The starting design is a 92-residue minibinder with two long helices, modelled against an ANTAR domain-containing protein from Frankia.

Target sequence: MMLSDLRAAGAASVAPAAGLFLPELHHRRDIGLDLDQVNGLADLCHSFTQQRAEISARMTRLAGELLAGLLNGRVCDDGDREALTAHAETRGTLFADAENLMISMLAQGYRLLSWEQIDRALKVRRGQTSAGLDTVAEAMSADLAAPVRL

Starting binder sequence: MSIEEDIKKEWKVIELKYKIIEKLKKELYKLIEEYFKLKEKGKDSDENDEELSELKERISKLWDKVESEDFDVHWEMVEYLILAYFRRRRRR

The structures and binding effects described here come from computation, not experiment.

The binder's first helix runs along the target's Leu133, Met140 and Leu144. Its second lays Phe71, Trp75, Ile82 and Leu83 against a largely nonpolar surface, while its Asp72 and Glu79 form salt bridges with the target's Arg52 and Arg125. Each design below makes replacements in the reference, the best binder so far.

## Design 1

Changing glutamate 79 to isoleucine and isoleucine 82 to leucine is expected to hurt greatly. No reliable binding mode emerges. Glu79 pairs with the target's Arg125 in the reference, and isoleucine has no charge to offer; reshaping residue 82 may also disturb its fit against the target's Met102, Ile103 and Leu106.

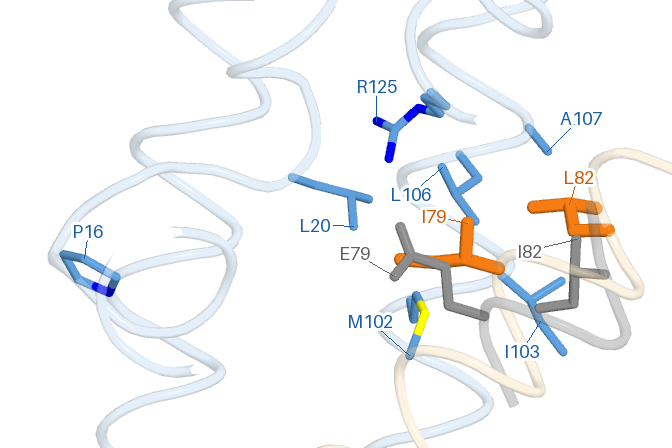
Replacements at 79 and 82 near the target's Met102, Leu106 and Arg125, with old side chains gray, new ones orange and target residues blue. In every panel, a dashed line is a polar contact in that particular model; a bond that most other predictions lack is treated as absent in the text.

## Design 2

With glutamate 67 to threonine and phenylalanine 86 to tyrosine, computed binding goes up sharply. Thr67 still meets the target's Ala63 but gives up a salt bridge to Arg91, and Tyr86 keeps the old ring's contacts with the target's Tyr110 and Leu122. Elsewhere, the binder's Trp75 gains a hydrogen bond to the target's Ser56, and its Ile32 and Phe36 reach Leu70. Better overall seating may explain the gain. This becomes the reference.

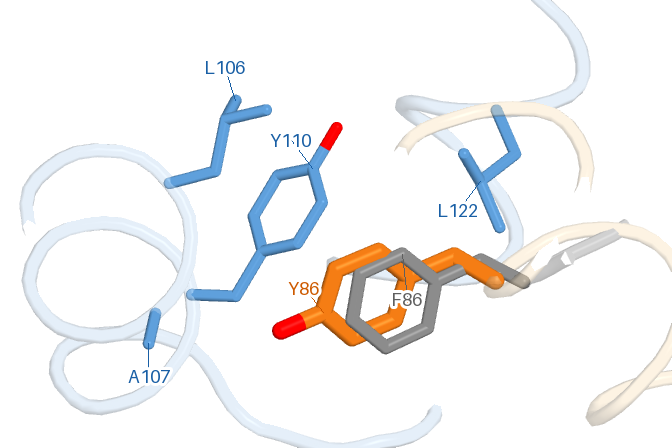
Phenylalanine 86 to tyrosine, beside the target's Tyr110 and Leu122.

## Design 3

Valine 73 to isoleucine, glutamate 79 to arginine and tyrosine 86 to glutamate together underperform badly in silico. The complex cannot be modelled with confidence. Arg79 would bring a positive charge toward the target's Arg125, and Glu86 removes a ring from beside its Tyr110; either could be costly.

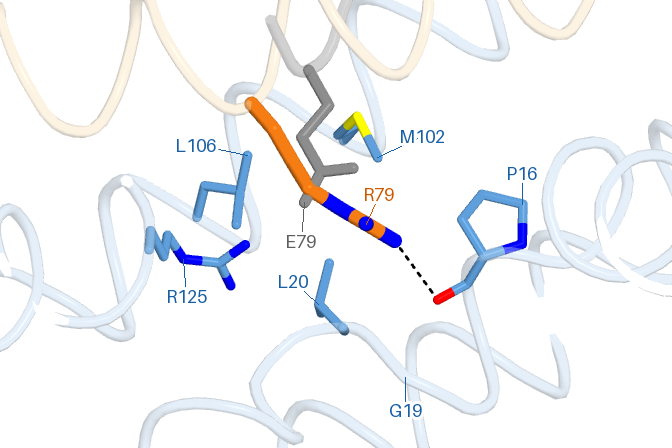
Glutamate 79 to arginine, near the target's Leu20, Met102 and Arg125.

## Design 4

Replacing isoleucine 20 with alanine and leucine 83 with glutamine is computed to be highly unfavorable. Ala20 loses the target's Met140 and only grazes Leu144. Gln83 hydrogen-bonds to the target's Tyr110 but leaves Leu106, suggesting that the new polar bond cannot repay the lost nonpolar contact.

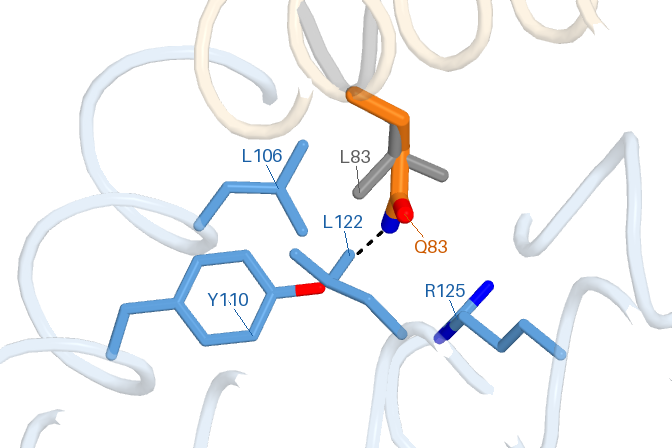
Leucine 83 to glutamine, among the target's Leu106, Tyr110 and Arg125.

## Design 5

This design changes phenylalanine 36 to aspartate, aspartate 70 to tyrosine and arginine 89 to alanine, and is predicted to destabilize the complex severely. Its placement is uncertain. A plausible cause is putting a charge where Phe36 covered the target's Leu70 and Leu71, though Asp70's bridge to the target's Arg91 also goes.

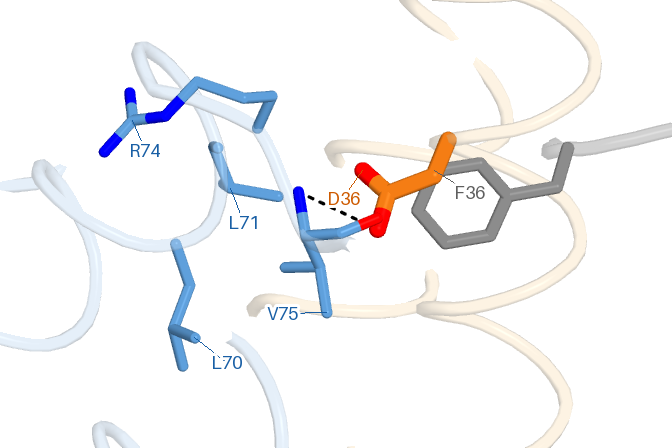
Phenylalanine 36 to aspartate, by the target's Leu70 and Leu71.

## Design 6

Valine 13 to tyrosine with arginine 90 to histidine leaves computed binding about level. Tyr13 trades the target's Val14 for Val136 and Met140, and His90 adds the target's Ile118. Extra contacts need not bring a gain, and the reference stays.

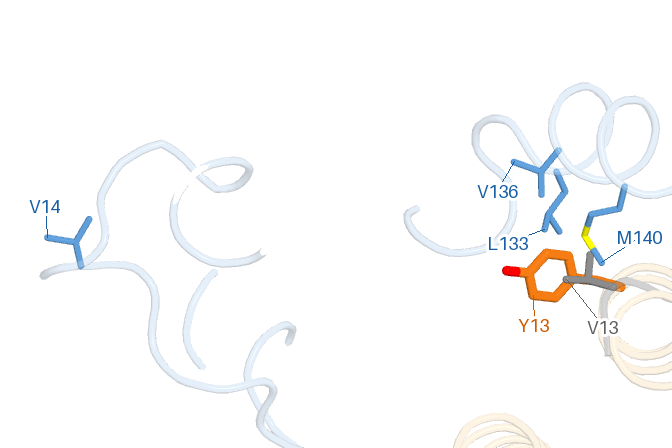
Valine 13 to tyrosine, near the target's Leu133, Val136 and Met140.

## Design 7

Computed binding drops steeply with valine 78 to serine, glutamate 79 to aspartate and leucine 83 to isoleucine. Asp79 preserves the bridge to the target's Arg125 but loses Leu20. Ser78 no longer reaches the target's Glu99, and Ile83 exchanges Leu106 for Leu122. Side-chain length and shape appear to matter here, beyond charge.

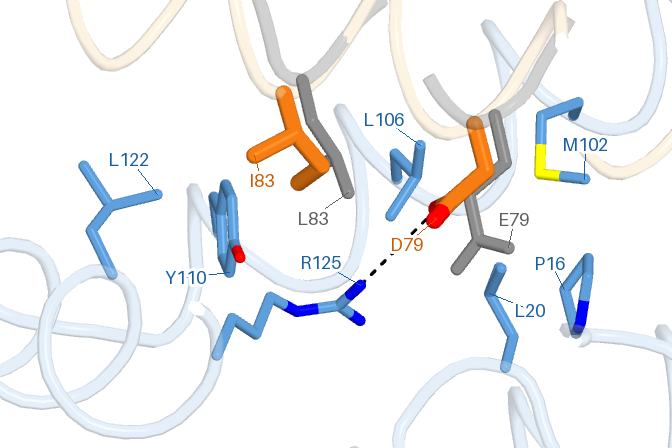
Glutamate 79 to aspartate and leucine 83 to isoleucine, near the target's Leu20, Leu106 and Arg125.

## Design 8

Glutamate 27 to lysine, histidine 74 to phenylalanine and arginine 90 to methionine are together expected to help. Phe74 stays against the target's Phe95 and moves from Glu99 to Ala98, while Met90 lies against the target's Trp115, Ile118 and Asp119. Both bring nonpolar side chains to mostly nonpolar neighbors, a likely benefit. Lys27 lets go of the target's Val148, and the binder's Ile20 and Ile21 pick up Leu3. All three replacements enter the reference.

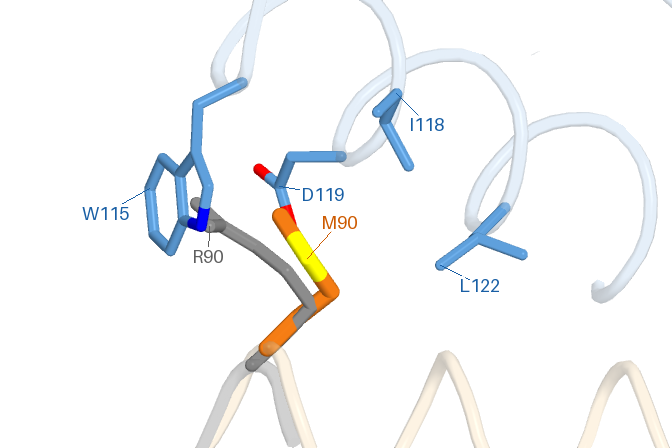
Arginine 90 to methionine, beside the target's Trp115, Ile118 and Asp119.

## Design 9

Phenylalanine 74 to leucine, tryptophan 75 to phenylalanine and leucine 83 to alanine are computed to be very unfavorable. No dependable arrangement is found. All three shrink interface side chains, and phenylalanine cannot make Trp75's hydrogen bond to the target's Ser56.

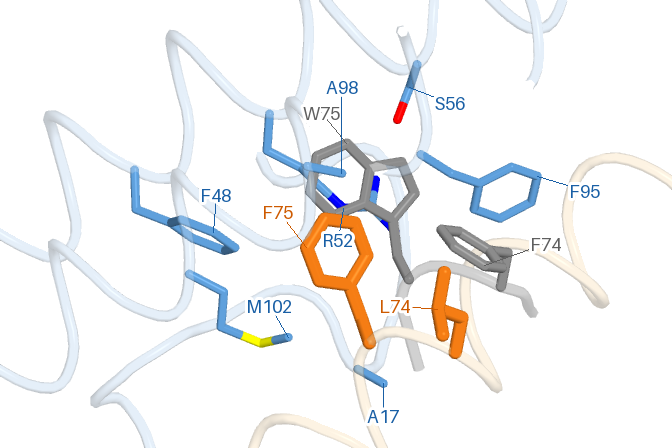
Tryptophan 75 to phenylalanine and phenylalanine 74 to leucine, near the target's Phe48, Ser56 and Phe95.

## Design 10

A design carrying lysine 19 to arginine, phenylalanine 71 to tyrosine and glutamate 79 to proline underperforms by a wide margin in silico. Its position on the target is unresolved. Proline removes a salt bridge and tends to disrupt helices, while Tyr71's hydroxyl may crowd the target's Met59 and Phe95.

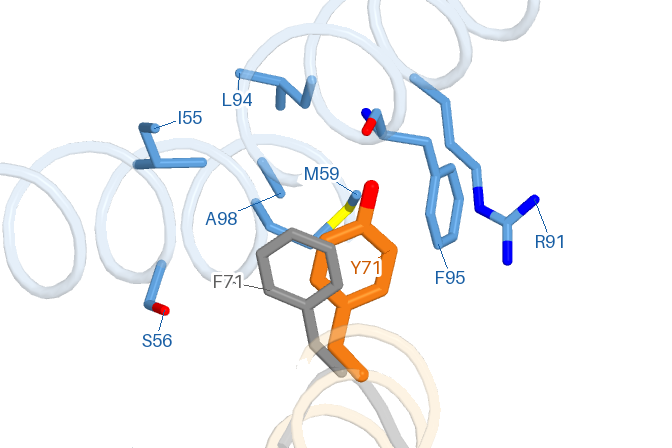
Phenylalanine 71 to tyrosine, laid onto the earlier design's pose, among the target's Ile55, Met59 and Phe95.

## Design 11

Methionine 1 to tryptophan, phenylalanine 74 to leucine and glutamate 79 to aspartate are predicted to destabilize the complex strongly. The binder settles differently, with Trp1 against the target's Arg126 and Leu74 off Ala98. Asp79 holds the target's Arg125 but neither Leu20 nor Met102, again suggesting that the bridge alone is insufficient.

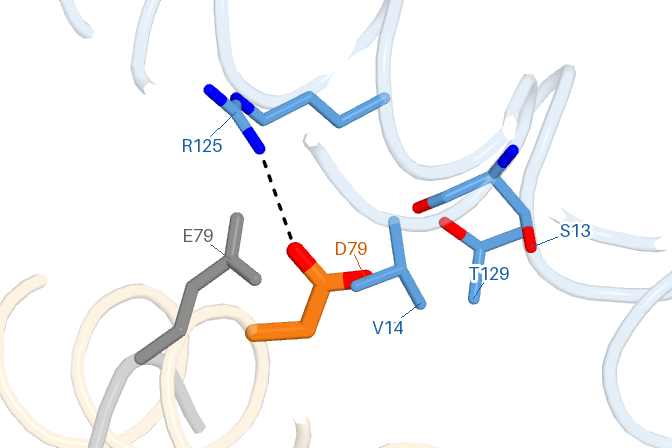
Glutamate 79 to aspartate, with the old binder laid onto the new pose, near the target's Arg125 and Thr129.

## Design 12

Computed binding goes down with aspartate 70 to alanine, isoleucine 82 to alanine and arginine 87 to methionine. Asp70 had little contact to lose, and Met87 stays on the target's Leu122. The likeliest cost is Ala82, which abandons the target's Met102 and Ile103 and only brushes Leu106.

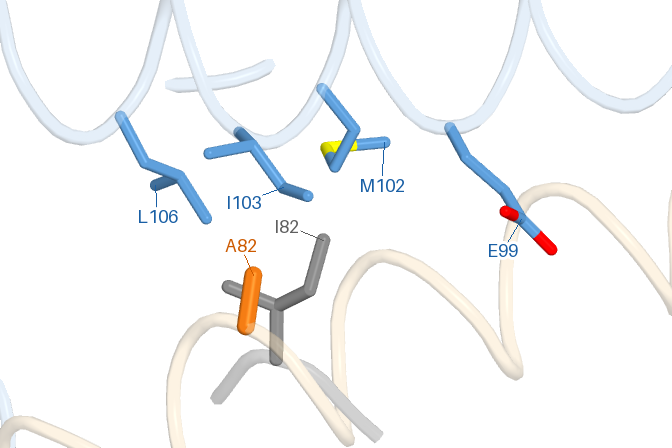
Isoleucine 82 to alanine, facing the target's Met102, Ile103 and Leu106.

## Design 13

With isoleucine 3 to alanine, aspartate 6 to valine and leucine 24 to methionine, the binder outperforms the reference in silico. Ala3 remains peripheral, Val6 touches the target's Arg126 without the former salt bridge, and Met24 keeps the target's Met2 but loses Leu3. These contacts do not explain the gain. The design becomes the reference.

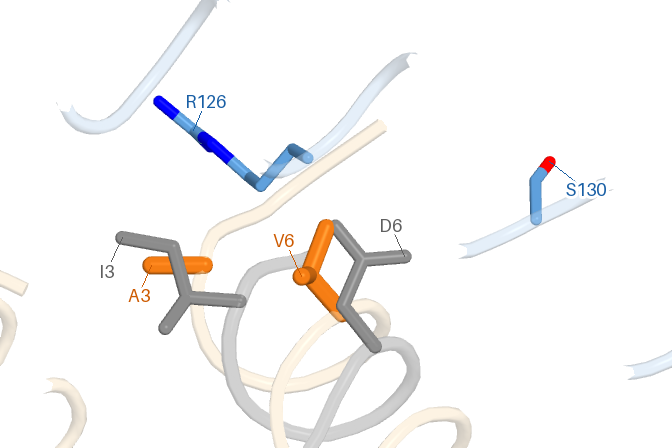
Aspartate 6 to valine and isoleucine 3 to alanine, near the target's Arg126 and Ser130.

## Design 14

Lysine 23 to arginine, aspartate 72 to tyrosine and arginine 87 to leucine are expected to hurt. Arg23 adds a salt bridge to the target's Asp143, and Leu87 removes a positive charge near its Arg126. These apparent benefits may be outweighed by Tyr72 losing the bridge to the target's Arg52, and by the binder's Glu69 slipping off Met2 and Leu3.

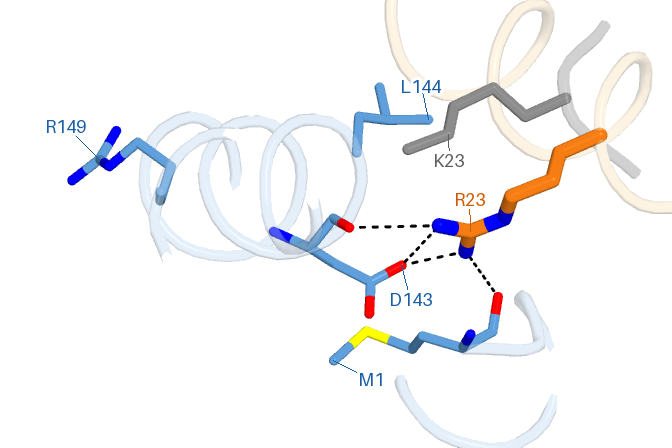
Lysine 23 to arginine, by the target's Asp143 and Leu144.

## Design 15

Changing lysine 9 to phenylalanine, leucine 16 to tyrosine and lysine 23 to tyrosine is computed to be roughly neutral. Phe9 adds the target's Val136, Tyr16 leaves Ala137 and Met140, and Tyr23 swaps a hydrogen bond to the target's Asp143 backbone for contact with Met2. Gains and losses may cancel, and the reference is kept.

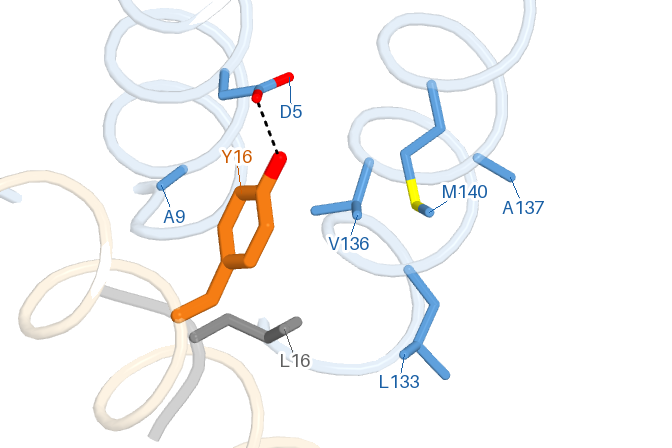
Leucine 16 to tyrosine, near the target's Ala137 and Met140.

## Design 16

Phenylalanine 71 to valine, glutamate 79 to asparagine and arginine 92 to glycine send computed binding far down. Val71 is too short for the target's Ile55, Phe95 and Ala98, and neutral Asn79 loses Leu20 and the Arg125 bridge. Residue 92 stays clear of the target, so the other two are the probable causes.

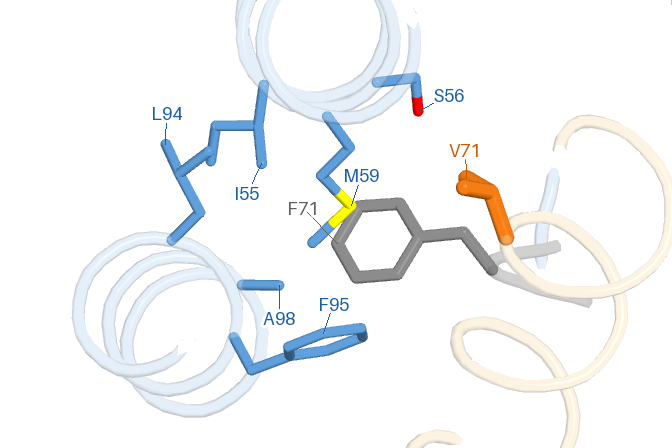
Phenylalanine 71 to valine, among the target's Ile55, Met59 and Phe95.

## Design 17

Leucine 16 to methionine, aspartate 64 to lysine and phenylalanine 74 to methionine are expected to hurt substantially. Met16 loses the target's Ala137, Lys64 rests against Thr60, and Met74 retains Phe95 and Ala98. Such modest shifts hardly account for the drop, although a flexible chain may fill position 74 less well than a ring.

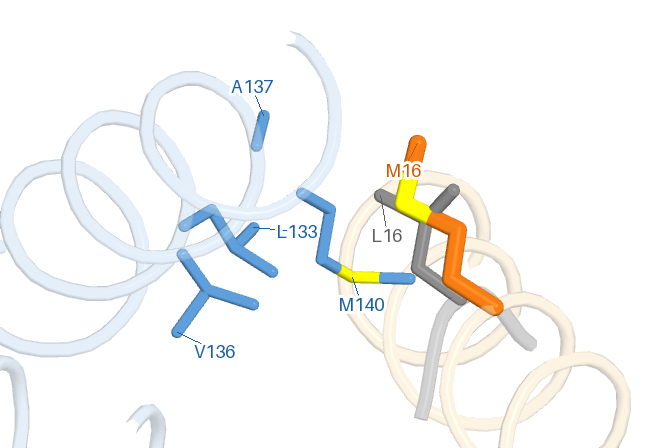
Leucine 16 to methionine, beside the target's Ala137 and Met140.

## Design 18

Tryptophan 75 to leucine with arginine 87 to tyrosine is predicted to destabilize the complex. Leu75 gains the target's Met102 but loses Phe48, Ile55, Leu101 and the Ser56 hydrogen bond, and Tyr87 scarcely reaches the target's Leu122. The binder moves, plausibly because leucine cannot fill the tryptophan's pocket.

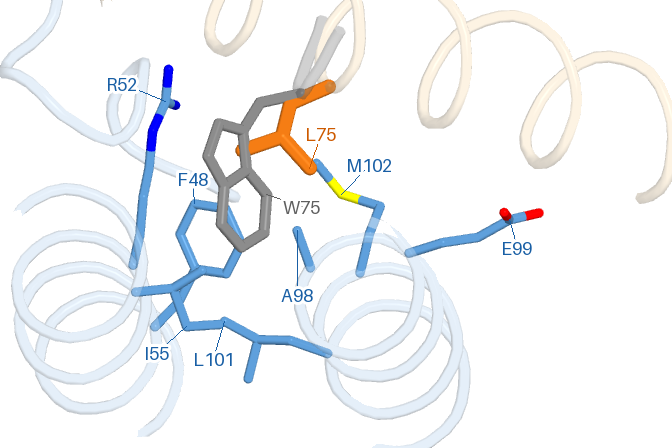
Tryptophan 75 to leucine, surrounded by the target's Phe48, Arg52, Ile55 and Leu101.

## What the target asks of a binder

Design 13 is the best overall, carrying the replacements from designs 2 and 8 along with its own. It far outperforms the start in silico, and its interface is modelled with confidence.

Final binder sequence: MSAEEVIKKEWKVIELKYKIIEKMKKKLYKLIEEYFKLKEKGKDSDENDEELSELKERISKLWDKVTSEDFDVFWEMVEYLILAYYRRRMRR

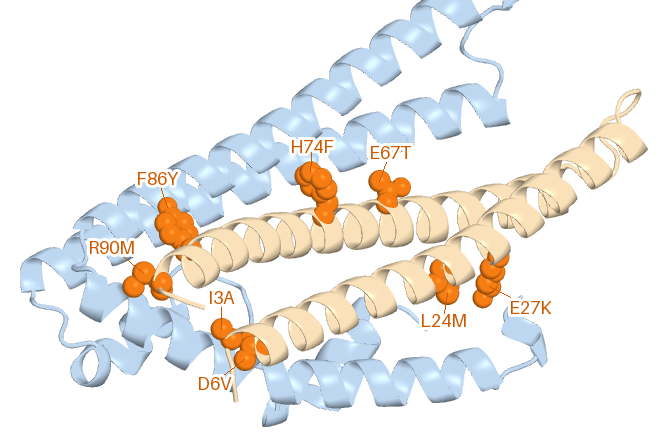
The final complex, with the target pale blue, the binder pale orange and side chains that differ from the start as orange spheres.

Because replacements always come in groups, preferences at individual positions are inferences. The predictions favor an aromatic core on the binder's second helix: Phe71 and Phe74 against the target's Phe95 and Ala98, and Trp75 reaching its Phe48 and hydrogen-bonding to Ser56. Farther along, they favor nonpolar Val78, Ile82 and Leu83 over the target's Met102 to Tyr110 stretch, a ring at 86, and methionine at 90 beside the target's Trp115. On the first helix, Ile20 and Phe36 supply further nonpolar contact.

Charge appears to matter selectively. The favored binder keeps Asp72 for the target's Arg52 and Glu79 for its Arg125, and every design that alters Glu79, even to aspartate, is computed to fare much worse. The original salt bridges from binder positions 6 and 67 seem dispensable. The predictions argue against shrinking the core side chains, putting polar groups on the nonpolar patches, and sacrificing a close fit for an extra hydrogen bond or salt bridge.